Researcher: The target is a nucleotidyltransferase domain-containing protein from Bacillaceae.

Target sequence: MAEVHHREAILSKISNILRENLGDKQVTVYLFGSWAKGNIHTSSDIDIAIDHKNLPNGFLYRIRAAFEESTIPYQIDAIDLPNVDENFRNKVFREGIQWDVCKSESPLRTKH

Starting binder: PNIKLNLSESEKERLLKELEKMMDEIDKILNKLKSKGSPRSIIRFFAQIQREIYRFYREVEAQ

Folding the sequences together gives this model.
């Protein structure tokens, strides 16, 4: 379906931006919310969470700016996972899809 | 849009540090709001403020 290709194309753009801004940093990224569940409307925000140990303060405002400057036509809500409440972090771990940004591929892509 | 400022190097450096501090405080607010499940409209409001501060930060940095 064209919707699946569109979703994967958008997530691949996000993956590229994350890789460009996070480089070789030791991070784990999760997709969660409606985009992870497949309930996507044109107005749906894309929810991502970034887990890390040693990223510098303010890394997220640079990433948010990069998303704003891109061609991605969705609002992206990027979360600094170590600095949210434990209950919310556990929700992301439980419900999120882990994302390997080093490969620049959509987290939703699977081999058959 | 460009904003032109007549700043000494020390004034520029101090302004950049104050803008970073403001963005760091907004990150703390955003983390709390998200953790509490606050409405997206409030989260977007603070996120938009942070983005505008970052745009100005980059304009000052480029002076």
């Amino acid at each position: 379906m064209a919707e699946v290709h569109h979703r994967e194309a958008i997530l691949s753009k996000i993956s590229n931006i994350l890789r460009e801004n996070l480089g070789d940093k030791q991070v784990t990224v999760y997709l969660f919310g409606s985009w992870a569940k497949g309930n996507i409307h044109t107005s749906s925000d894309i929810d991502i969470a970034i887990d890390h140990k040693n990223l510098p303060n303010g890394f997220l405002y640079r990433i948010r700016a990069a998303f704003e400057e891109s061609t991605i036509p969705y609002q992206i809500d990027a979360i600094d996972l170590p600095n949210v409440d434990e209950n919310f972090r556990n929700k992301v771990f439980r419900e999120g899809i882990q994302w390997d940004v080093c490969k620049s591929e959509s987290p939703l892509r699977t081999k058959h | 849009p460009n904003i032109k400022l007549n700043l000494s190097e020390s004034e520029k450096e101090r302004l950049l540090k104050e803008l970073e501090k403001m963005m760091d405080e907004i990150d703390k607010i955003l983390n709390k709001l998200k953790s509490k499940g606050s409405p997206r409209s409030i989260i977007r409001f603070f996120a938009q403020i942070q983005r505008e501060i970052y745009r100005f930060y980059r304009e000052v940095e480029a002076q």

Modeller: All structures and outcomes here come from comparing computed predictions, not from measurements.

Researcher: What do the binder replacements S35->N and R40->N do?

Modeller: Computed binding goes down sharply. In the starting binder, S35 on helix 1 hydrogen-bonds to the backbone of target D85, while R40 on helix 2 forms salt bridges with target D45, D47 and D77. The mutant cannot be placed reliably. Removing the positive charge from that acidic cluster is a plausible cause, though either replacement could contribute.

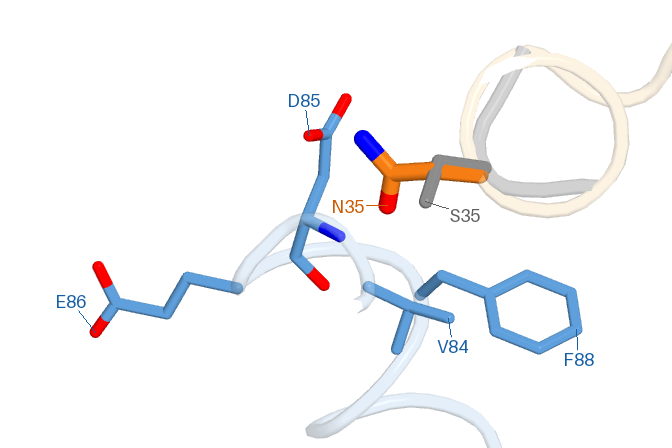
S35->N, overlaid on the earlier pose near target V84, D85 and F88, with the old side chain gray, the new orange and target residues blue. Here and below, any dashes link polar atoms that lie close in one sampled model; the text counts only contacts that most of the models share.

Researcher: What about L30->D with R51->E?

Modeller: This mutant is expected to be a much weaker binder than the start. Binder L30 only grazes target R64, and binder R51 pairs with target E68. No dependable pose emerges; a glutamate facing E68 may be repelled, and aspartate may destabilize helix 1.

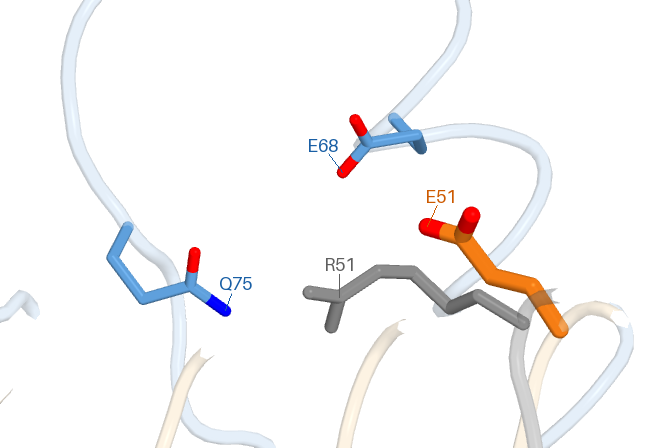
R51->E beside target E68 and Q75.

Researcher: And E20->K with Y54->F?

Modeller: Computed binding falls steeply. Binder E20 brushes target Y61, while binder Y54 lies against target Y61, R62 and A65. Phenylalanine keeps the ring and loses only the hydroxyl, so these contacts do not explain why the mutant's placement becomes uncertain.

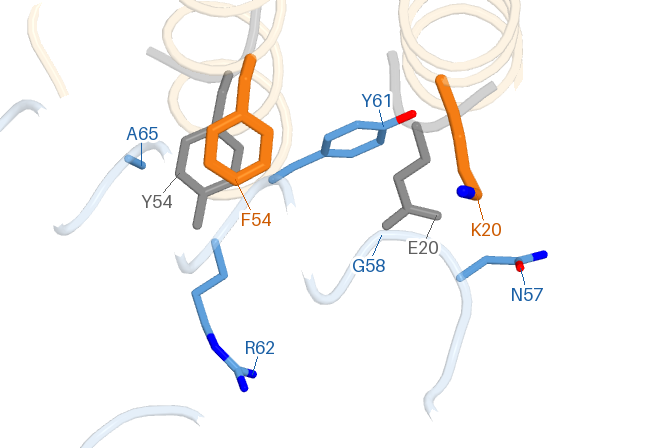
Y54->F and E20->K near target Y61, R62 and A65.

Researcher: How do K34->H and R58->Y fare?

Modeller: Computed binding is about level, so the start remains the current lead. On helix 1, histidine trades lysine's salt bridge with target D77 for a hydrogen bond and still rests on target I79. It also removes a positive charge near target R64. Binder Y58 loses the salt bridge to target E69. The effects may be small or may cancel.

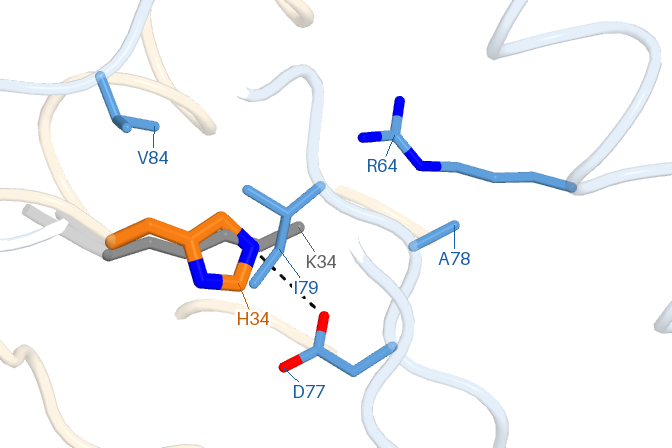
K34->H among target R64, D77 and I79.

Researcher: What happens with D27->N and Q48->K?

Modeller: Computed binding goes up greatly, and this becomes the current lead. Binder D27 forms a salt bridge with target R64; asparagine instead hydrogen-bonds to target R64 and D80 and lies against target Y61. An amide both donates and accepts hydrogen bonds, which probably suits these oppositely charged neighbours. Binder M23, D24 and N31 also gain hydrogen bonds to target Y61, N57 and D80, respectively. Position 48 has no lasting contact before or after, but its contribution cannot be separated.

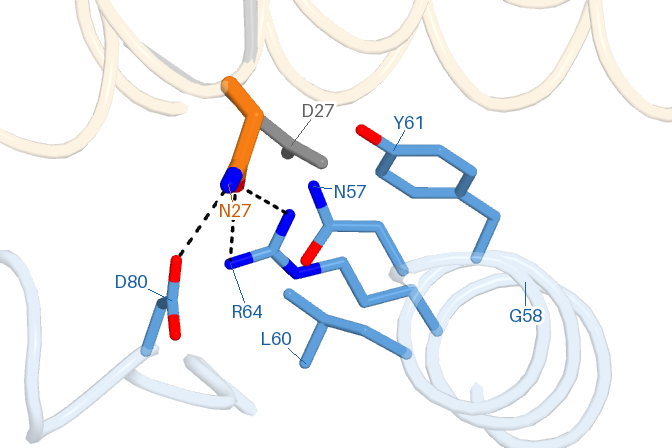
D27->N near target Y61, R64 and D80.

Researcher: On that lead, what do S35->A and R40->E do?

Modeller: A far weaker binder is expected, with no trustworthy pose. Alanine lacks the hydroxyl that reaches target D85's backbone, and glutamate brings negative charge toward target D45, D47 and D77. Both plausibly hurt.

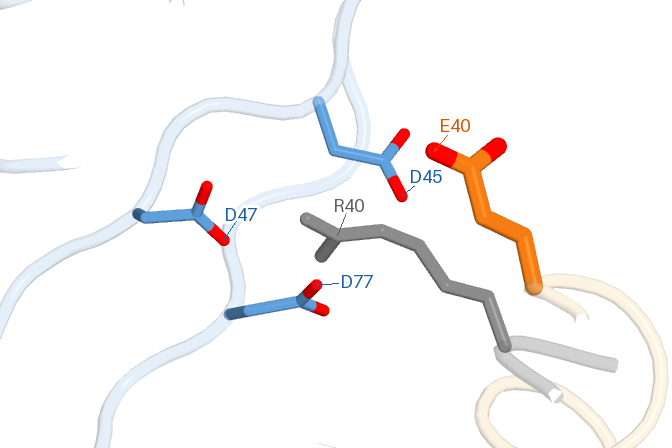
R40->E facing target D45, D47 and D77.

Researcher: And R44->H with Y54->L?

Modeller: Computed binding drops heavily. Binder position 44 keeps touching target Q75, but its salt bridge with target D45 becomes a hydrogen bond. Leucine at 54 reaches target Y61 but no longer R62 or A65, suggesting that it covers this helix less well. Binder M23 and N27 also lose hydrogen bonds, and new contacts from binder K34 do not compensate.

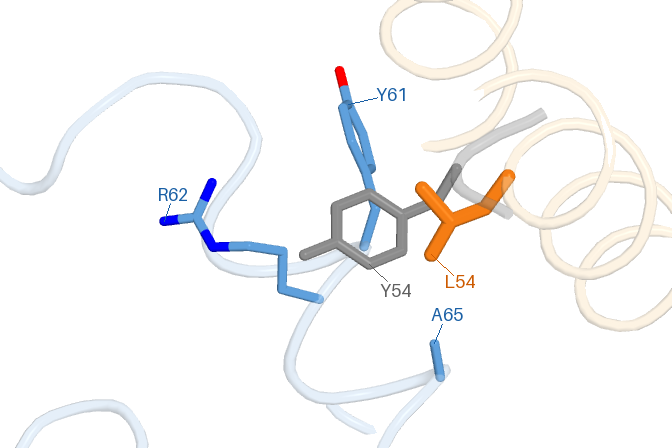
Y54->L beside target Y61, R62 and A65.

Researcher: What about R40->K with R51->M?

Modeller: The mutant is expected to bind much more weakly. Lysine holds only target D45, whereas arginine's broad charged group also reaches D47 and D77. Methionine stays against target A65 and E68 but gives up the salt bridge to E68. The narrower reach at binder position 40 may matter, though this pair does not isolate it.

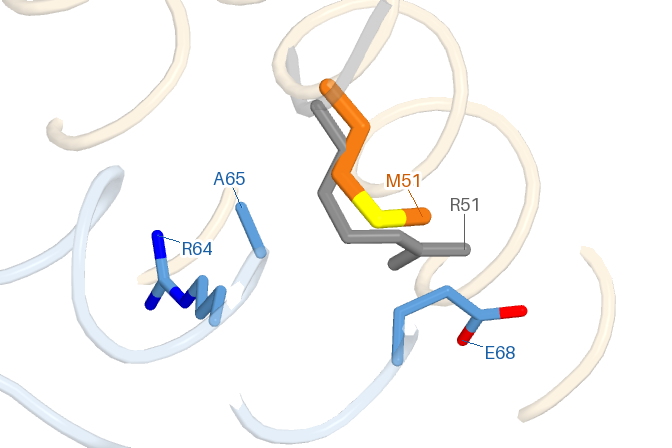
R51->M near target R64, A65 and E68.

Researcher: How about P1->S with R51->P?

Modeller: Computed binding goes up, and both enter the current lead. Binder position 1 has no steady target contact. Proline rests on target A65 and E68, so the salt bridge from binder position 51 appears dispensable. Binder K34 gains contacts with target D47 and F88, although binder D24 and N31 lose hydrogen bonds. Proline usually disrupts helices; it might adjust helix 2 favorably here, but the contacts do not settle that.

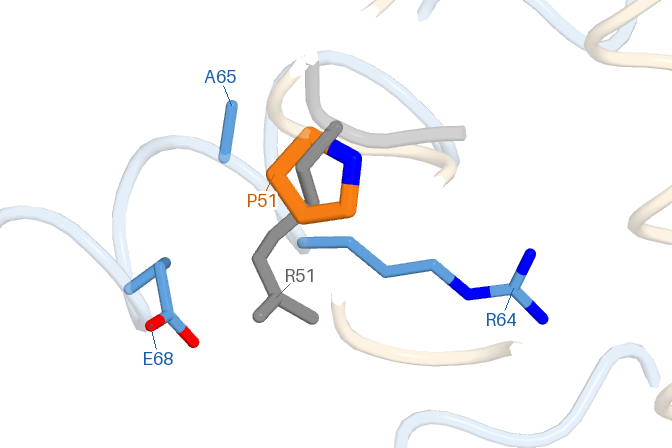
R51->P near target R64, A65 and E68.

Researcher: What follows from N27->R and K34->R?

Modeller: Computed binding goes down a long way, and the pose becomes uncertain. In the current lead, N27 links target R64 and D80, while K34 pairs with target D47 and D77 and nestles against F32, I79 and F88. Arginines may crowd these sites, and one at 27 may repel target R64.

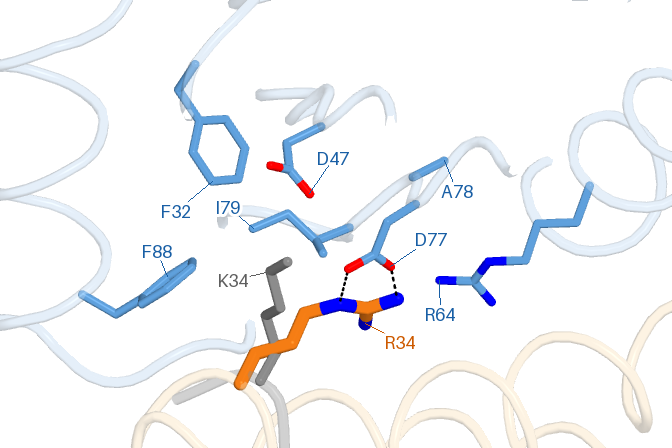
K34->R among target F32, D47, D77, I79 and F88.

Researcher: And N27->V with I43->F?

Modeller: This is expected to be a much weaker binder. Valine touches target L60 and Y61 but cannot make asparagine's side-chain hydrogen bonds. On helix 2, phenylalanine presses against target D77, which isoleucine scarcely reaches. Both put nonpolar groups beside charged residues, probably a poor exchange.

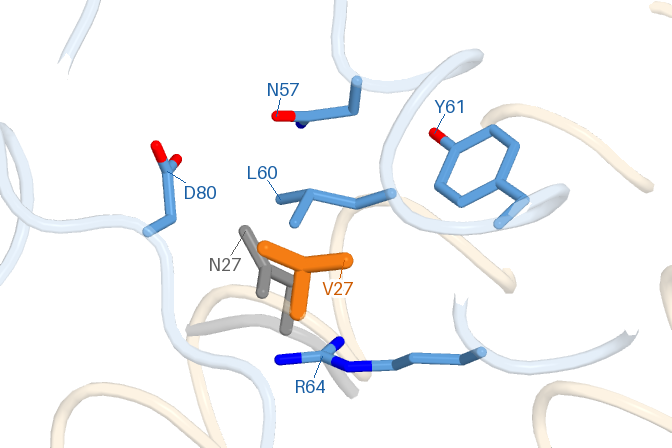
N27->V near target L60, Y61, R64 and D80.

Researcher: What do M23->V and R40->K do?

Modeller: Computed binding falls sharply, leaving no reliable placement. Binder M23 lies against target Y61 and hydrogen-bonds to it through the backbone; the shorter, branched valine may fit less well. Lysine at 40 again accompanies a large loss, consistent with the target's aspartate cluster preferring arginine.

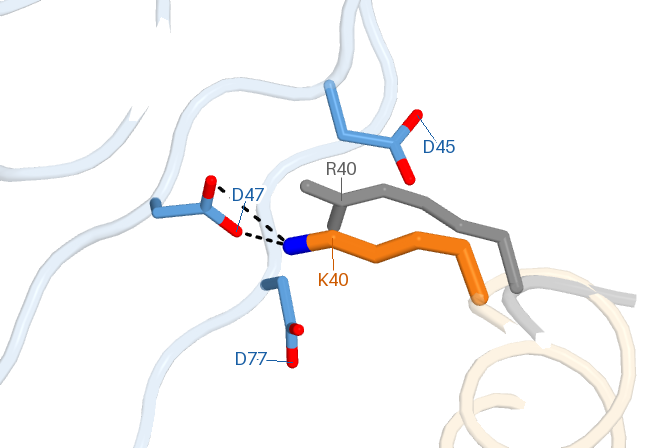
R40->K facing target D45, D47 and D77.

Researcher: How does N27->K with K48->A turn out?

Modeller: A much weaker binder is predicted, with its pose unresolved. In the current lead, K48 now forms a salt bridge with target E68 and a hydrogen bond with target Q75. Alanine's side chain can make neither. Lysine at 27 also cannot accept a hydrogen bond from target R64, so both may cost something.

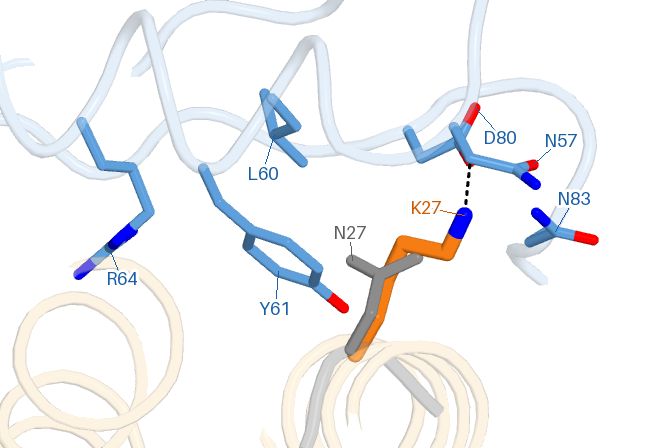
N27->K near target Y61, R64 and D80.

Researcher: And K48->R with Y54->V?

Modeller: Computed binding goes down steeply, and no convincing pose appears. Arginine preserves the charge facing target E68, though with a different shape. Valine is probably too small to replace tyrosine across target Y61, R62 and A65, but neither replacement is tested alone.

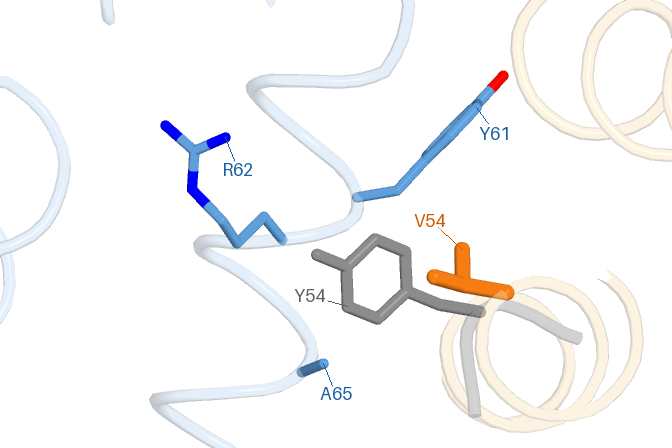
Y54->V beside target Y61, R62 and A65.

Researcher: What about K34->Y with E52->M?

Modeller: This mutant is expected to be a stronger binder and becomes the current lead. Tyrosine gives up lysine's salt bridges, instead hydrogen-bonding to target D77 and lying against D77 and I79. A ring with a polar tip may suit this mixed surface. Binder N31 also regains its hydrogen bond to target D80. Position 52 makes no lasting contact either way, though an indirect effect is possible.

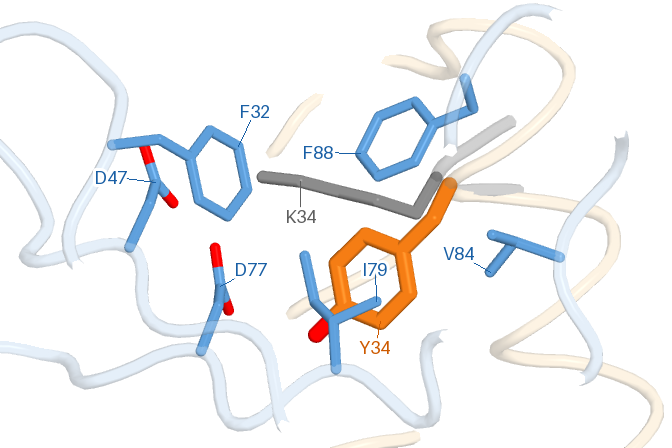
K34->Y among target D47, D77, I79 and F88.

Researcher: What happens with N31->H and K48->Y?

Modeller: Computed binding drops greatly. Histidine still touches target N83 and V84 but loses the hydrogen bond to target D80, as does binder N27. Tyrosine at 48 only skims target E68, forfeiting lysine's bonds to E68 and Q75. These lost polar contacts probably explain the decline.

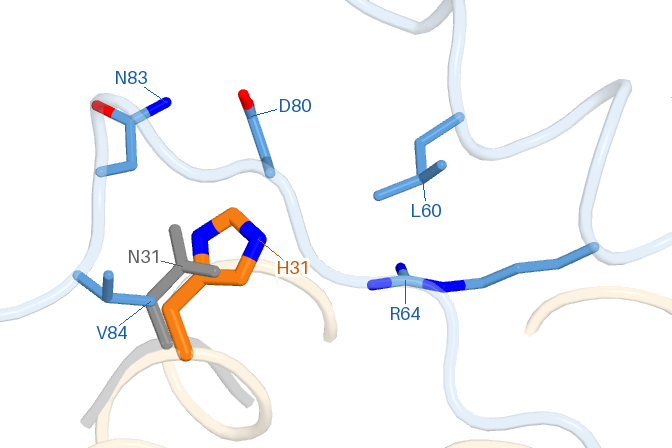
N31->H near target D80, N83 and V84.

Researcher: Which design comes out best overall?

Modeller: The one carrying P1->S, D27->N, K34->Y, Q48->K, R51->P and E52->M. It is expected to be a far stronger binder than the start, and its interface is predicted with confidence.

Final sequence: SNIKLNLSESEKERLLKELEKMMDEINKILNKLYSKGSPRSIIRFFAKIQPMIYRFYREVEAQ

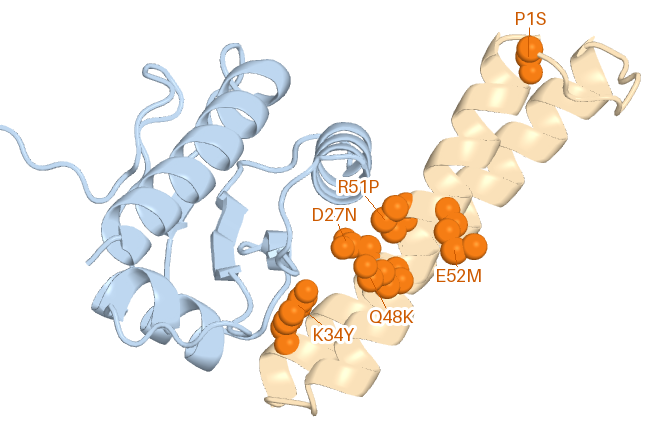
The final complex, with the target pale blue, the binder pale orange and side chains that differ from the start as orange spheres.

Researcher: What does this target want from a binder?

Modeller: Because replacements come in pairs, individual preferences are inferences. On binder helix 1, the predictions favor asparagine at 27 between target R64 and D80, asparagine at 31 for target D80, and tyrosine at 34 over target D77 and I79. Binder M23 against target Y61 and binder S35 at target D85 flank these.

On binder helix 2, they favor positive side chains facing the target's acids: arginine at 40 for D45, D47 and D77, arginine at 44 for D45, and lysine at 48 for E68. Tyrosine at 54 covers target Y61, R62 and A65, while position 51 can do without a charge and accommodates proline.

The predictions argue against basic or nonpolar residues at binder position 27, acids facing the target's acidic patches, and giving up binder R40 or Y54, even for close relatives.